A binder for this sensor kinase, part of a two-component system from Gammaproteobacteria, faces a surface of mixed chemistry. The site is mostly helical, with leucine, valine and methionine lying among small residues and charged ones. Greasy groups benefit from being covered, while polar groups pay for losing water unless they find a new partner, and a nanobody has to accommodate both at once.

The target sequence, which may be a single domain of the kinase: MRKLHASGYYALFVDTVPDDVKRLYTEAATSDFAALAQTAHRLKGVFAMLNLVPGKQLCETLEHLIREKDVPGIEKYISDIDSYVKSLL

The starting nanobody: EVQLVESGGGLVQAGGSLRLSCAASGFTFSSAFMGWYRQAPGKQRVVVASIFDDGDPVYANSVKGRFTISRDNAKNTVYLQMNSLKPEDTAVYYCARVDLSSSDNDFSWGQGTQVTVSS

Predicted starting complex, target first:
């Protein structure tokens, strides 16, 4: 069920967040940990600016897992972020 | 102590331009996530534009193509260039810094600067 239907918040969210999630999947699949870290950091910032604390916290955990190169953990948290994003659309 | 001081607001005719400035101190500006928010009377404060530490901007759809956010790390200053202003842009504009090291969102806010767009 969608949670973001306020005008400014929803438009900004739709314009940026789904593309960042798609990039997370691509970068994880190619093991590009440097790009993955950059994308996770960017997505954390967008969630923070939209005051979406659960998404920010998921990204914080993802950033930690990327630093440790924990591939199963990375895959799980990208999936969790994707599910969270879909719940807001 | 984090301080954010907005300036540049005022009264302007529709179609006009204003440039807002936010002087920042009390934190490492060059690594900070910064944004401009606005609050119209009786409404919630909403994001207008944000700028990442690397200078990459993000805009609300209602301002895309009309507003430009930028930063000058040497001057610890964030700017919002507002062109083609409309009456619906009338609001108090706030500079914000979001502390990404906190597990909760921890916003620092300026006092705000009034922008009034008359028809």
């Amino acid at each position: 069920m969608r949670k973001l239907h306020a005008s400014g918040y929803y438009a900004l969210f739709v314009d940026t967040v789904p593309d960042d999630v798609k990039r997370l999947y691509t970068e994880a699949a190619t093991s590009d940990f440097a790009a993955l870290a950059q994308t996770a950091h960017r997505l954390k910032g967008v969630f923070a600016m939209l005051n979406l604390v659960p998404g920010k916290q998921l990204c914080e955990t993802l950033e930690h897992l990327i630093r440790e190169k924990d591939v199963p953990g990375i895959e799980k948290y990208i999936s969790d972020i994707d599910s969270y994003v879909k719940s807001l659309l | 102590e984090v301080q954010l001081v907005e300036s540049g607001g005022g009264l302007v005719q529709a179609g006009g331009s204003l440039r807002l400035s936010c002087a920042a101190s009390g934190f490492t500006f060059s690594s900070a996530f910064m944004g401009w928010y606005r609050q119209a009377p009786g409404k919630q404060r909403v994001v207008v534009a944000s700028i990442f530490d690397d200078g990459d901007p993000v805009y609300a759809n209602s301002v895309k193509g009309r507003f430009t956010i930028s930063r000058d790390n040497a001057k610890n200053t964030v700017y919002l260039q507002m062109n083609s202003l409309k009456p619906e842009d009338t609001a108090v504009y706030y500079c914000a810094r979001v502390d990404l090291s906190s597990s909760d969102n921890d916003f620092s806010w300026g006092q705000g600067t009034q922008v009034t767009v008359s028809s």

Every structure and outcome here is a computational prediction, untested by experiment. Residues are numbered sequentially along each chain, not by an antibody scheme. Each variant is made from, and compared with, the best design so far, called the parent. The first parent is the starting nanobody, which cannot be placed on the target with confidence.

## Variant 1: F33N

With F33N in the binder's CDR1 loop, the design ranks lower. The substitution trades an aromatic ring for a small amide, but neither version has a reliable pose, so contacts cannot explain the result. The parent stays.

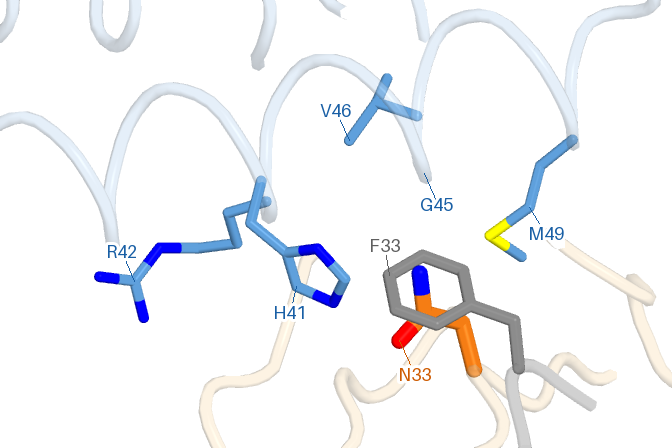
F33N, with the old side chain in gray, the new one in orange, and target H41, R42, G45, V46 and M49 in blue. Throughout, dashed lines are the polar contacts of just the one model drawn; the text goes by what most predictions agree on, which may be fewer bonds.

## Variant 2: S50M

S50M, in CDR2, increases predicted affinity. The complex now has a credible pose, with the methionine resting against target L12, V46 and M49. Serine is short and polar, whereas a flexible, nonpolar methionine can plausibly reach this greasy patch and adapt to its shape. This variant becomes the parent.

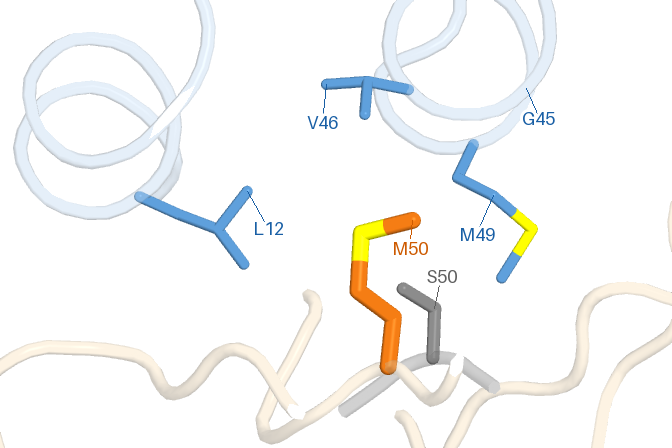
S50M beside target L12, G45, V46 and M49.

## Variant 3: F107I

The CDR3 substitution F107I leaves predicted affinity about the same. Phenylalanine lies against target M49, while isoleucine only grazes target A48. Binder S102 and N105 lose hydrogen bonds, but binder L100 gains contact with target H41 and a backbone hydrogen bond to target K44. These shifts may offset each other, and the parent keeps F107.

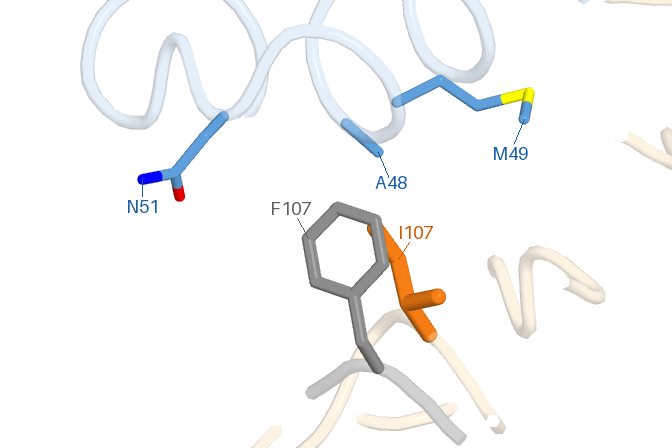
F107I near target A48, M49 and N51.

## Variant 4: D54N, P57T, L100V

Combining D54N and P57T in CDR2 with L100V in CDR3 makes the modelled interaction much stronger. Binder positions 54 and 57 have no steady contact in the parent. Now N54 brushes target H41, and the T57 backbone hydrogen-bonds to target R42. Position 100 exchanges packing against target K44 for a backbone hydrogen bond to target K56.

The binder's framework also engages target A6, S7 and G8, while salt bridges to target R42 and D15 disappear. Removing proline may free the backbone to settle differently, though no single substitution can take the credit. All three are carried forward.

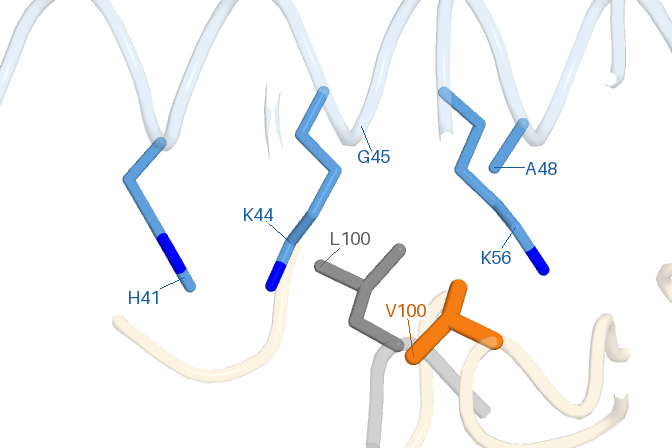
L100V with target H41, K44, A48 and K56.

## Variant 5: G35V, V100R, F107R

G35V in CDR1, with V100R and F107R in CDR3, gives a far poorer predicted binder. In the parent, G35 sits just within reach of target M49, V100 bonds to target K56, and F107 covers target M49 and N51. The variant has no dependable pose. Crowding at position 35 or added positive charge near the target's lysines could be responsible.

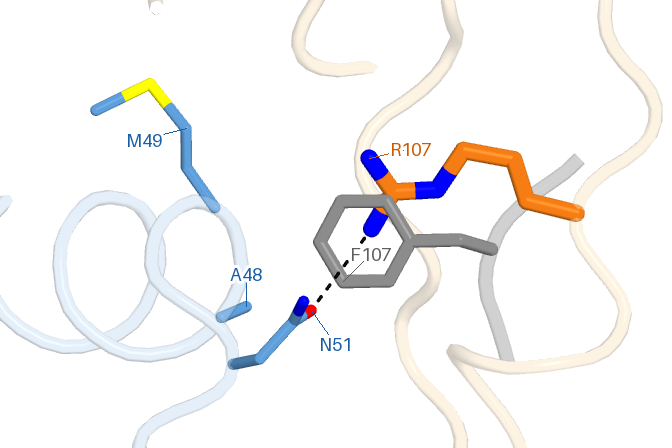
F107R alongside target A48, M49 and N51.

## Variant 6: M50S, N54D, V100L

Restoring three starting residues through M50S, N54D and V100L sharply decreases predicted affinity. Binder M50 spans target L12, V46, M49 and L50, of which serine reaches only M49. D54 loses the light touch on target H41, and L100 returns to target K44 in place of the bond to K56. The salt bridge from binder D56 to target R42 reappears, but apparently cannot make up for what is lost.

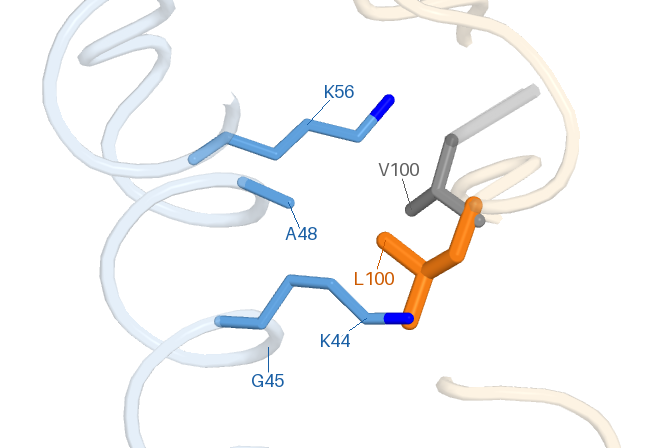
V100L among target K44, G45, A48 and K56.

## Variant 7: F52L, S103P, F107I

The design carrying F52L in CDR2 and S103P and F107I in CDR3 ranks far lower. The F52 ring lies across target R42, G45 and V46, whereas leucine meets H41 and R42. Proline skims target V53 and Q57 as serine does, and I107 keeps target N51 but gives up M49. Binder M50 also slips off target L12 and L50. Poorer nonpolar coverage is a likely contributor, although proline may restrict the loop as well.

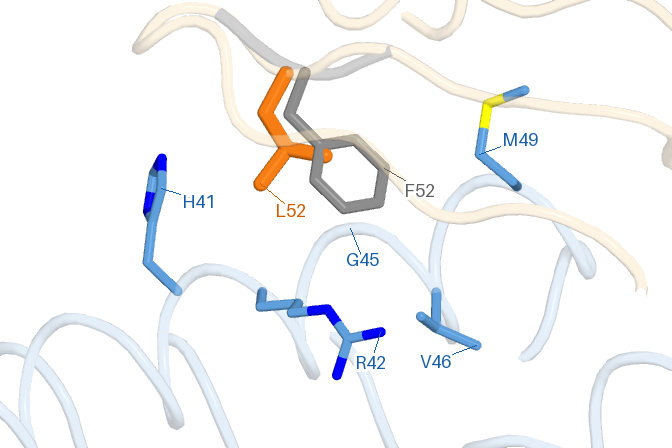
F52L facing target H41, R42, G45 and V46.

## Variant 8: F33S

The modelled interaction gets much weaker with F33S in CDR1. The parent's ring sits over target G45, while serine makes only a glancing contact with target M49. Binder M50 loses target V46, and binder Q44 leaves target A6 and S7. Glycine exposes a flat stretch of helix, which a broad ring can probably cover far better than serine can.

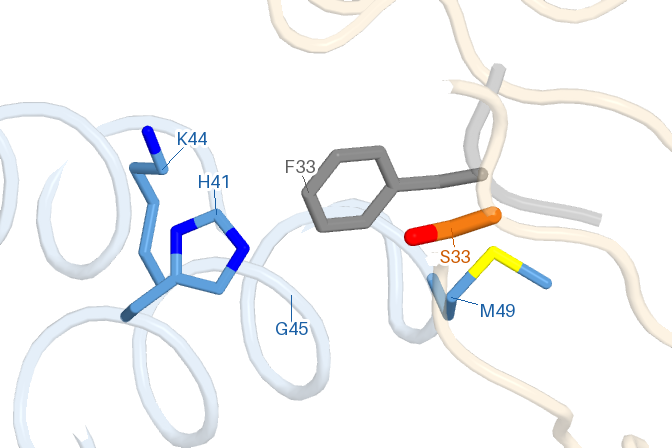
F33S near target H41, K44, G45 and M49.

## Variant 9: M34L, G35L, N105F

Predicted affinity falls steeply when M34L and G35L in CDR1 join N105F in CDR3. The parent's M34 and G35 only brush target M49, but its N105 hydrogen-bonds to target N51, K56 and the backbone of A48. A phenylalanine side chain cannot make those bonds. With no trustworthy pose for the variant, however, the cause remains open.

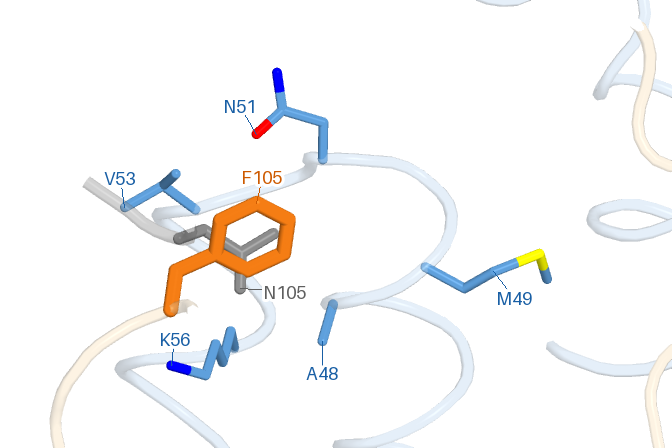
N105F with target A48, N51, V53 and K56.

## Variant 10: N105Y

N105Y alone makes a much poorer predicted binder. Tyrosine still leans on target A48 and K56, but the asparagine's hydrogen bonds and its contact with target V53 are gone. Backbone bonds from binder T57 to target R42 and from binder V100 to target K56 also break. A compact amide that both donates and accepts hydrogen bonds seems to fit here in a way that a large ring does not.

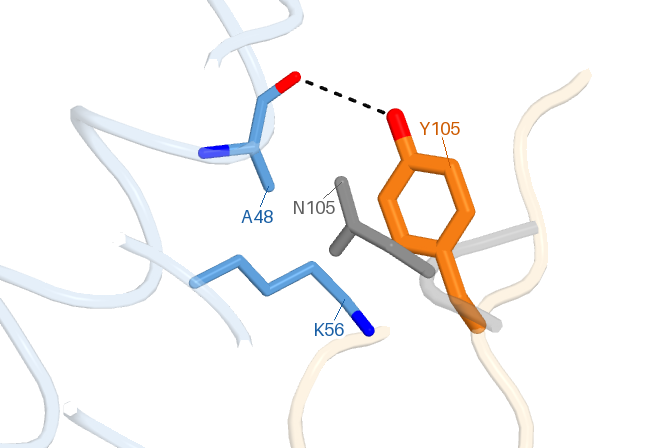
N105Y at target A48 and K56, with the old binder superimposed on the new pose.

## Variant 11: M50S, V100I, F107I

Together, M50S, V100I and F107I rank far below the parent. I100 preserves the backbone bond to target K56 and adds contact with target A48. S50, however, retains only M49 of the target's nonpolar patch, and I107 holds target N51 without M49. Since F107I alone changes little in an earlier parent, losing the methionine is the leading suspect, though it is not isolated here.

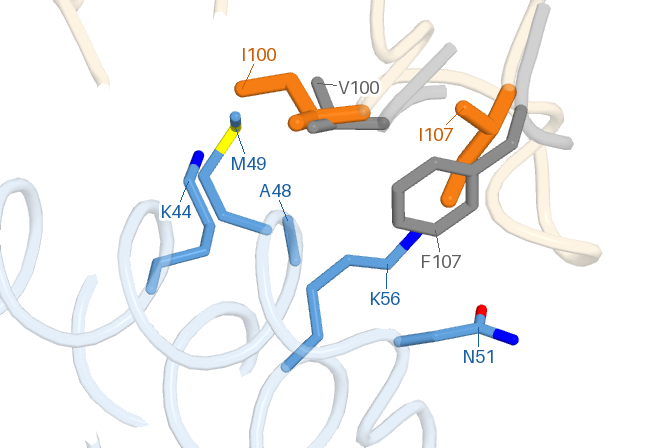
V100I and F107I with target K44, A48, M49, N51 and K56.

## Variant 12: F33V

F33V greatly decreases predicted affinity. The ring over target G45 is removed, and the binder can no longer be placed reliably. Asparagine, serine and now valine all fare worse than phenylalanine at this CDR1 position, which suggests that it needs reach and a flat face as well as hydrophobicity.

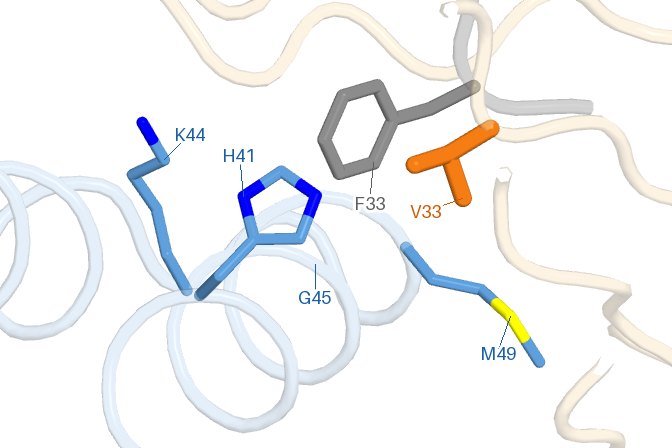
F33V beside target H41, K44, G45 and M49.

## Variant 13: N54Y

With N54Y in CDR2, the modelled interaction becomes far weaker. Tyrosine turns a marginal contact with target H41 into firm packing, binder D53 also meets that histidine, and binder F33 reaches target K44. These gains do not explain the drop, and they show that added contact need not improve a prediction.

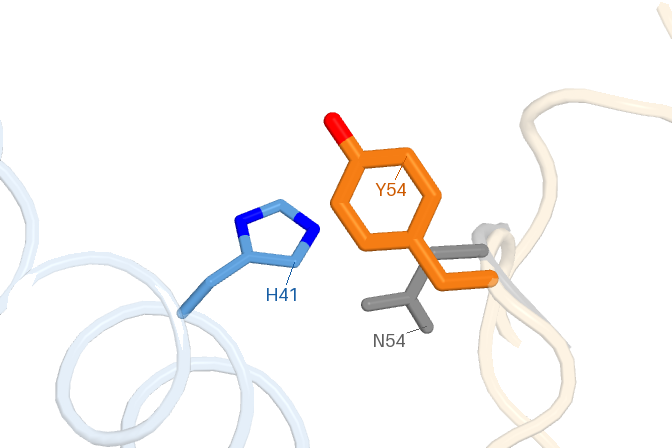
N54Y next to target H41.

## Variant 14: N54L

N54L ranks about level with the parent. Leucine also presses against target H41 where asparagine only skims it, so closer contact with this histidine appears to offer little by itself. The parent retains N54.

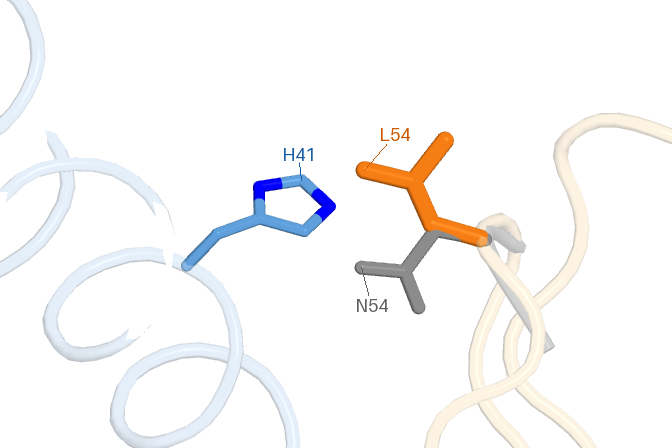
N54L next to target H41.

## Variant 15: S103G

Predicted affinity decreases sharply with S103G in CDR3. Serine is only lightly in touch with target V53 and Q57, and glycine remains similarly peripheral while grazing target K56 too. Nearby, binder N105 loses its hydrogen bond to target N51 and its packing against K56. Glycine allows more backbone freedom, so it may loosen the stretch of loop that positions N105.

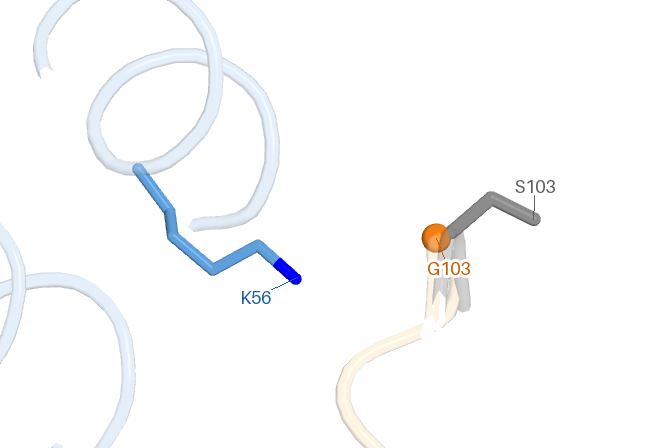
S103G near target K56.

## Variant 16: M34I, N54F, V98N

M34I, N54F and V98N, one in each CDR, leave the modelled interaction essentially unchanged. I34 stays at the fringe of target M49, and F54 settles against target H41 and R42. Where V98 contacts target A48 and M49, asparagine keeps A48 and hydrogen-bonds to its backbone and to target K56.

Binder F33 gains coverage, but binder V100 loses its bond to target K56 and binder N105 lets go of target A48. The new amide may simply take over partners that were already satisfied. None of these substitutions is kept.

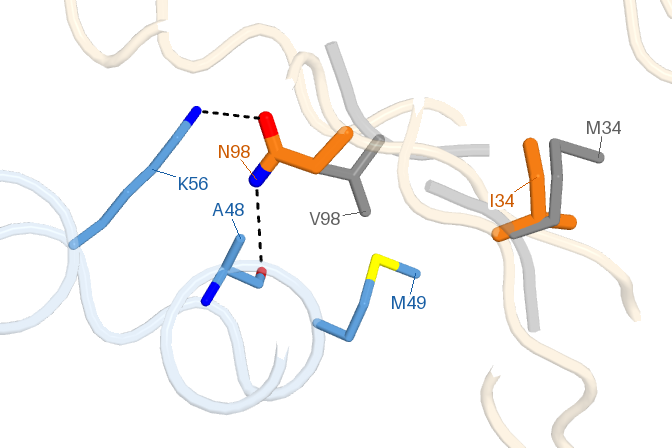
V98N and M34I with target A48, M49 and K56.

## Variant 17: M34Y

M34Y in CDR1 yields a better predicted binder. Tyrosine, like methionine, hardly reaches target M49. Its neighbor F33, however, now extends over target K44, A48 and M49, while binder N105 gives up packing against target K56. The benefit may be indirect, through the way CDR1 presents its ring, although similar F33 contacts bring no net gain in variant 16. This design becomes the parent.

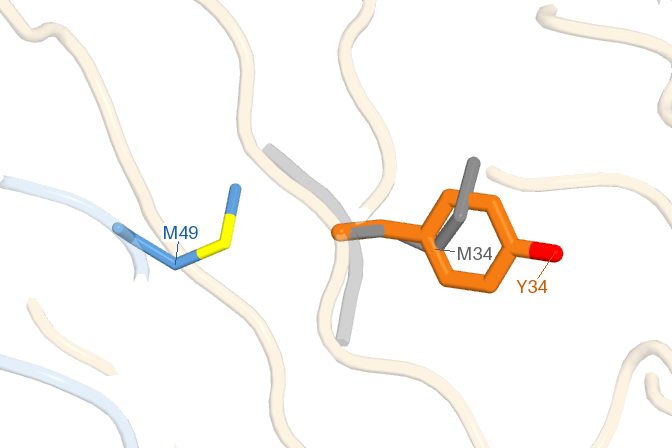
M34Y near target M49.

## Variant 18: S101G

S101G in CDR3 has little effect on predicted affinity. Serine's faint contacts with target K56 and E60 vanish, and glycine makes no steady replacement. Those contacts probably contribute little, and the loop seems to tolerate glycine better here than at position 103. The parent is unchanged.

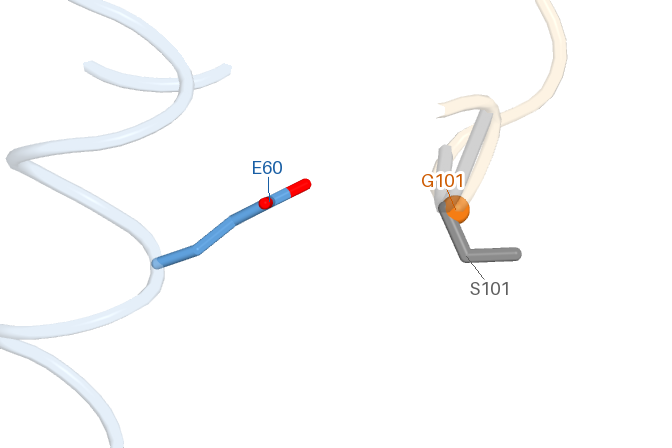
S101G near target E60.

## Variant 19: M50S, N54D, F107I

The combination of M50S, N54D and F107I ranks much lower. Serine again keeps target M49 while losing target L12, V46 and L50. D54 still brushes target H41, and I107 leaves target M49 and N51 for a slight touch on A48. New hydrogen bonds from the binder's framework to target G8 and D15 do not rescue it. The result fits a need for methionine at binder position 50, though the other substitutions may contribute.

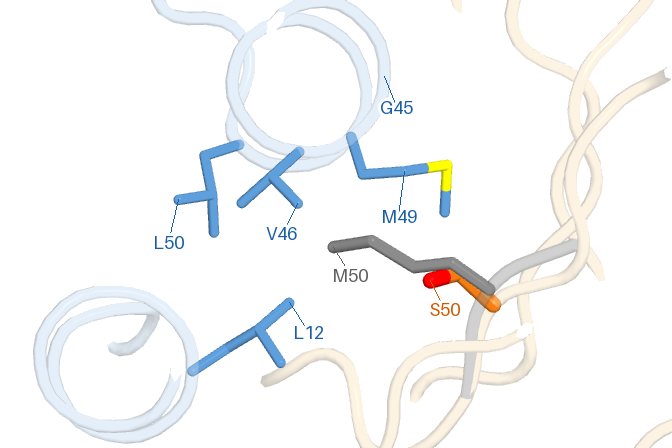
M50S facing target L12, G45, V46, M49 and L50.

## What this target wants

The best design is variant 17, which carries M34Y, S50M, D54N, P57T and L100V. It ranks far higher than the starting nanobody and has a confidently predicted interface.

Its sequence: EVQLVESGGGLVQAGGSLRLSCAASGFTFSSAFYGWYRQAPGKQRVVVAMIFDNGDTVYANSVKGRFTISRDNAKNTVYLQMNSLKPEDTAVYYCARVDVSSSDNDFSWGQGTQVTVSS

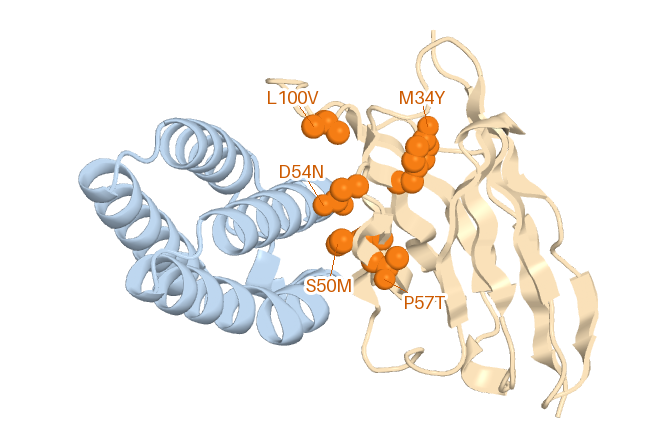
The final complex, with the target in pale blue, the binder in pale orange and the side chains that differ from the start as orange spheres.

The predictions favor a nonpolar center built on binder M50, whose long side chain reaches target L12, V46, M49 and L50. Beside it, binder F33 and F52 lay aromatic rings over the helix around target G45. Single substitutions support M50 and F33, while F52 is changed only in combination. Binder F107 adds cover at target M49 and N51, and framework residues Y37 and V47 extend the interface to target Y9.

At the polar edge, the predictions favor well-placed hydrogen bonds. Binder position 105 suits a small amide that meets target N51, K56 and the A48 backbone. The backbone of binder D99, V100 and S102 also engages target K56, and that of binder T57 engages target R42. Tyrosine at binder position 34 and serine at 103 are preferred despite little direct contact, possibly because they shape the loops.

The changes to avoid, by these predictions, are smaller side chains at binder positions 33 and 50, a ring at 105, glycine at 103 and tyrosine at 54, although leucine is tolerated there. Bulk at 35 and arginines at 100 and 107 are also suspect, but appear only in combinations. A salt bridge to target R42 is no assurance of improvement, since it turns up in several much poorer predicted binders.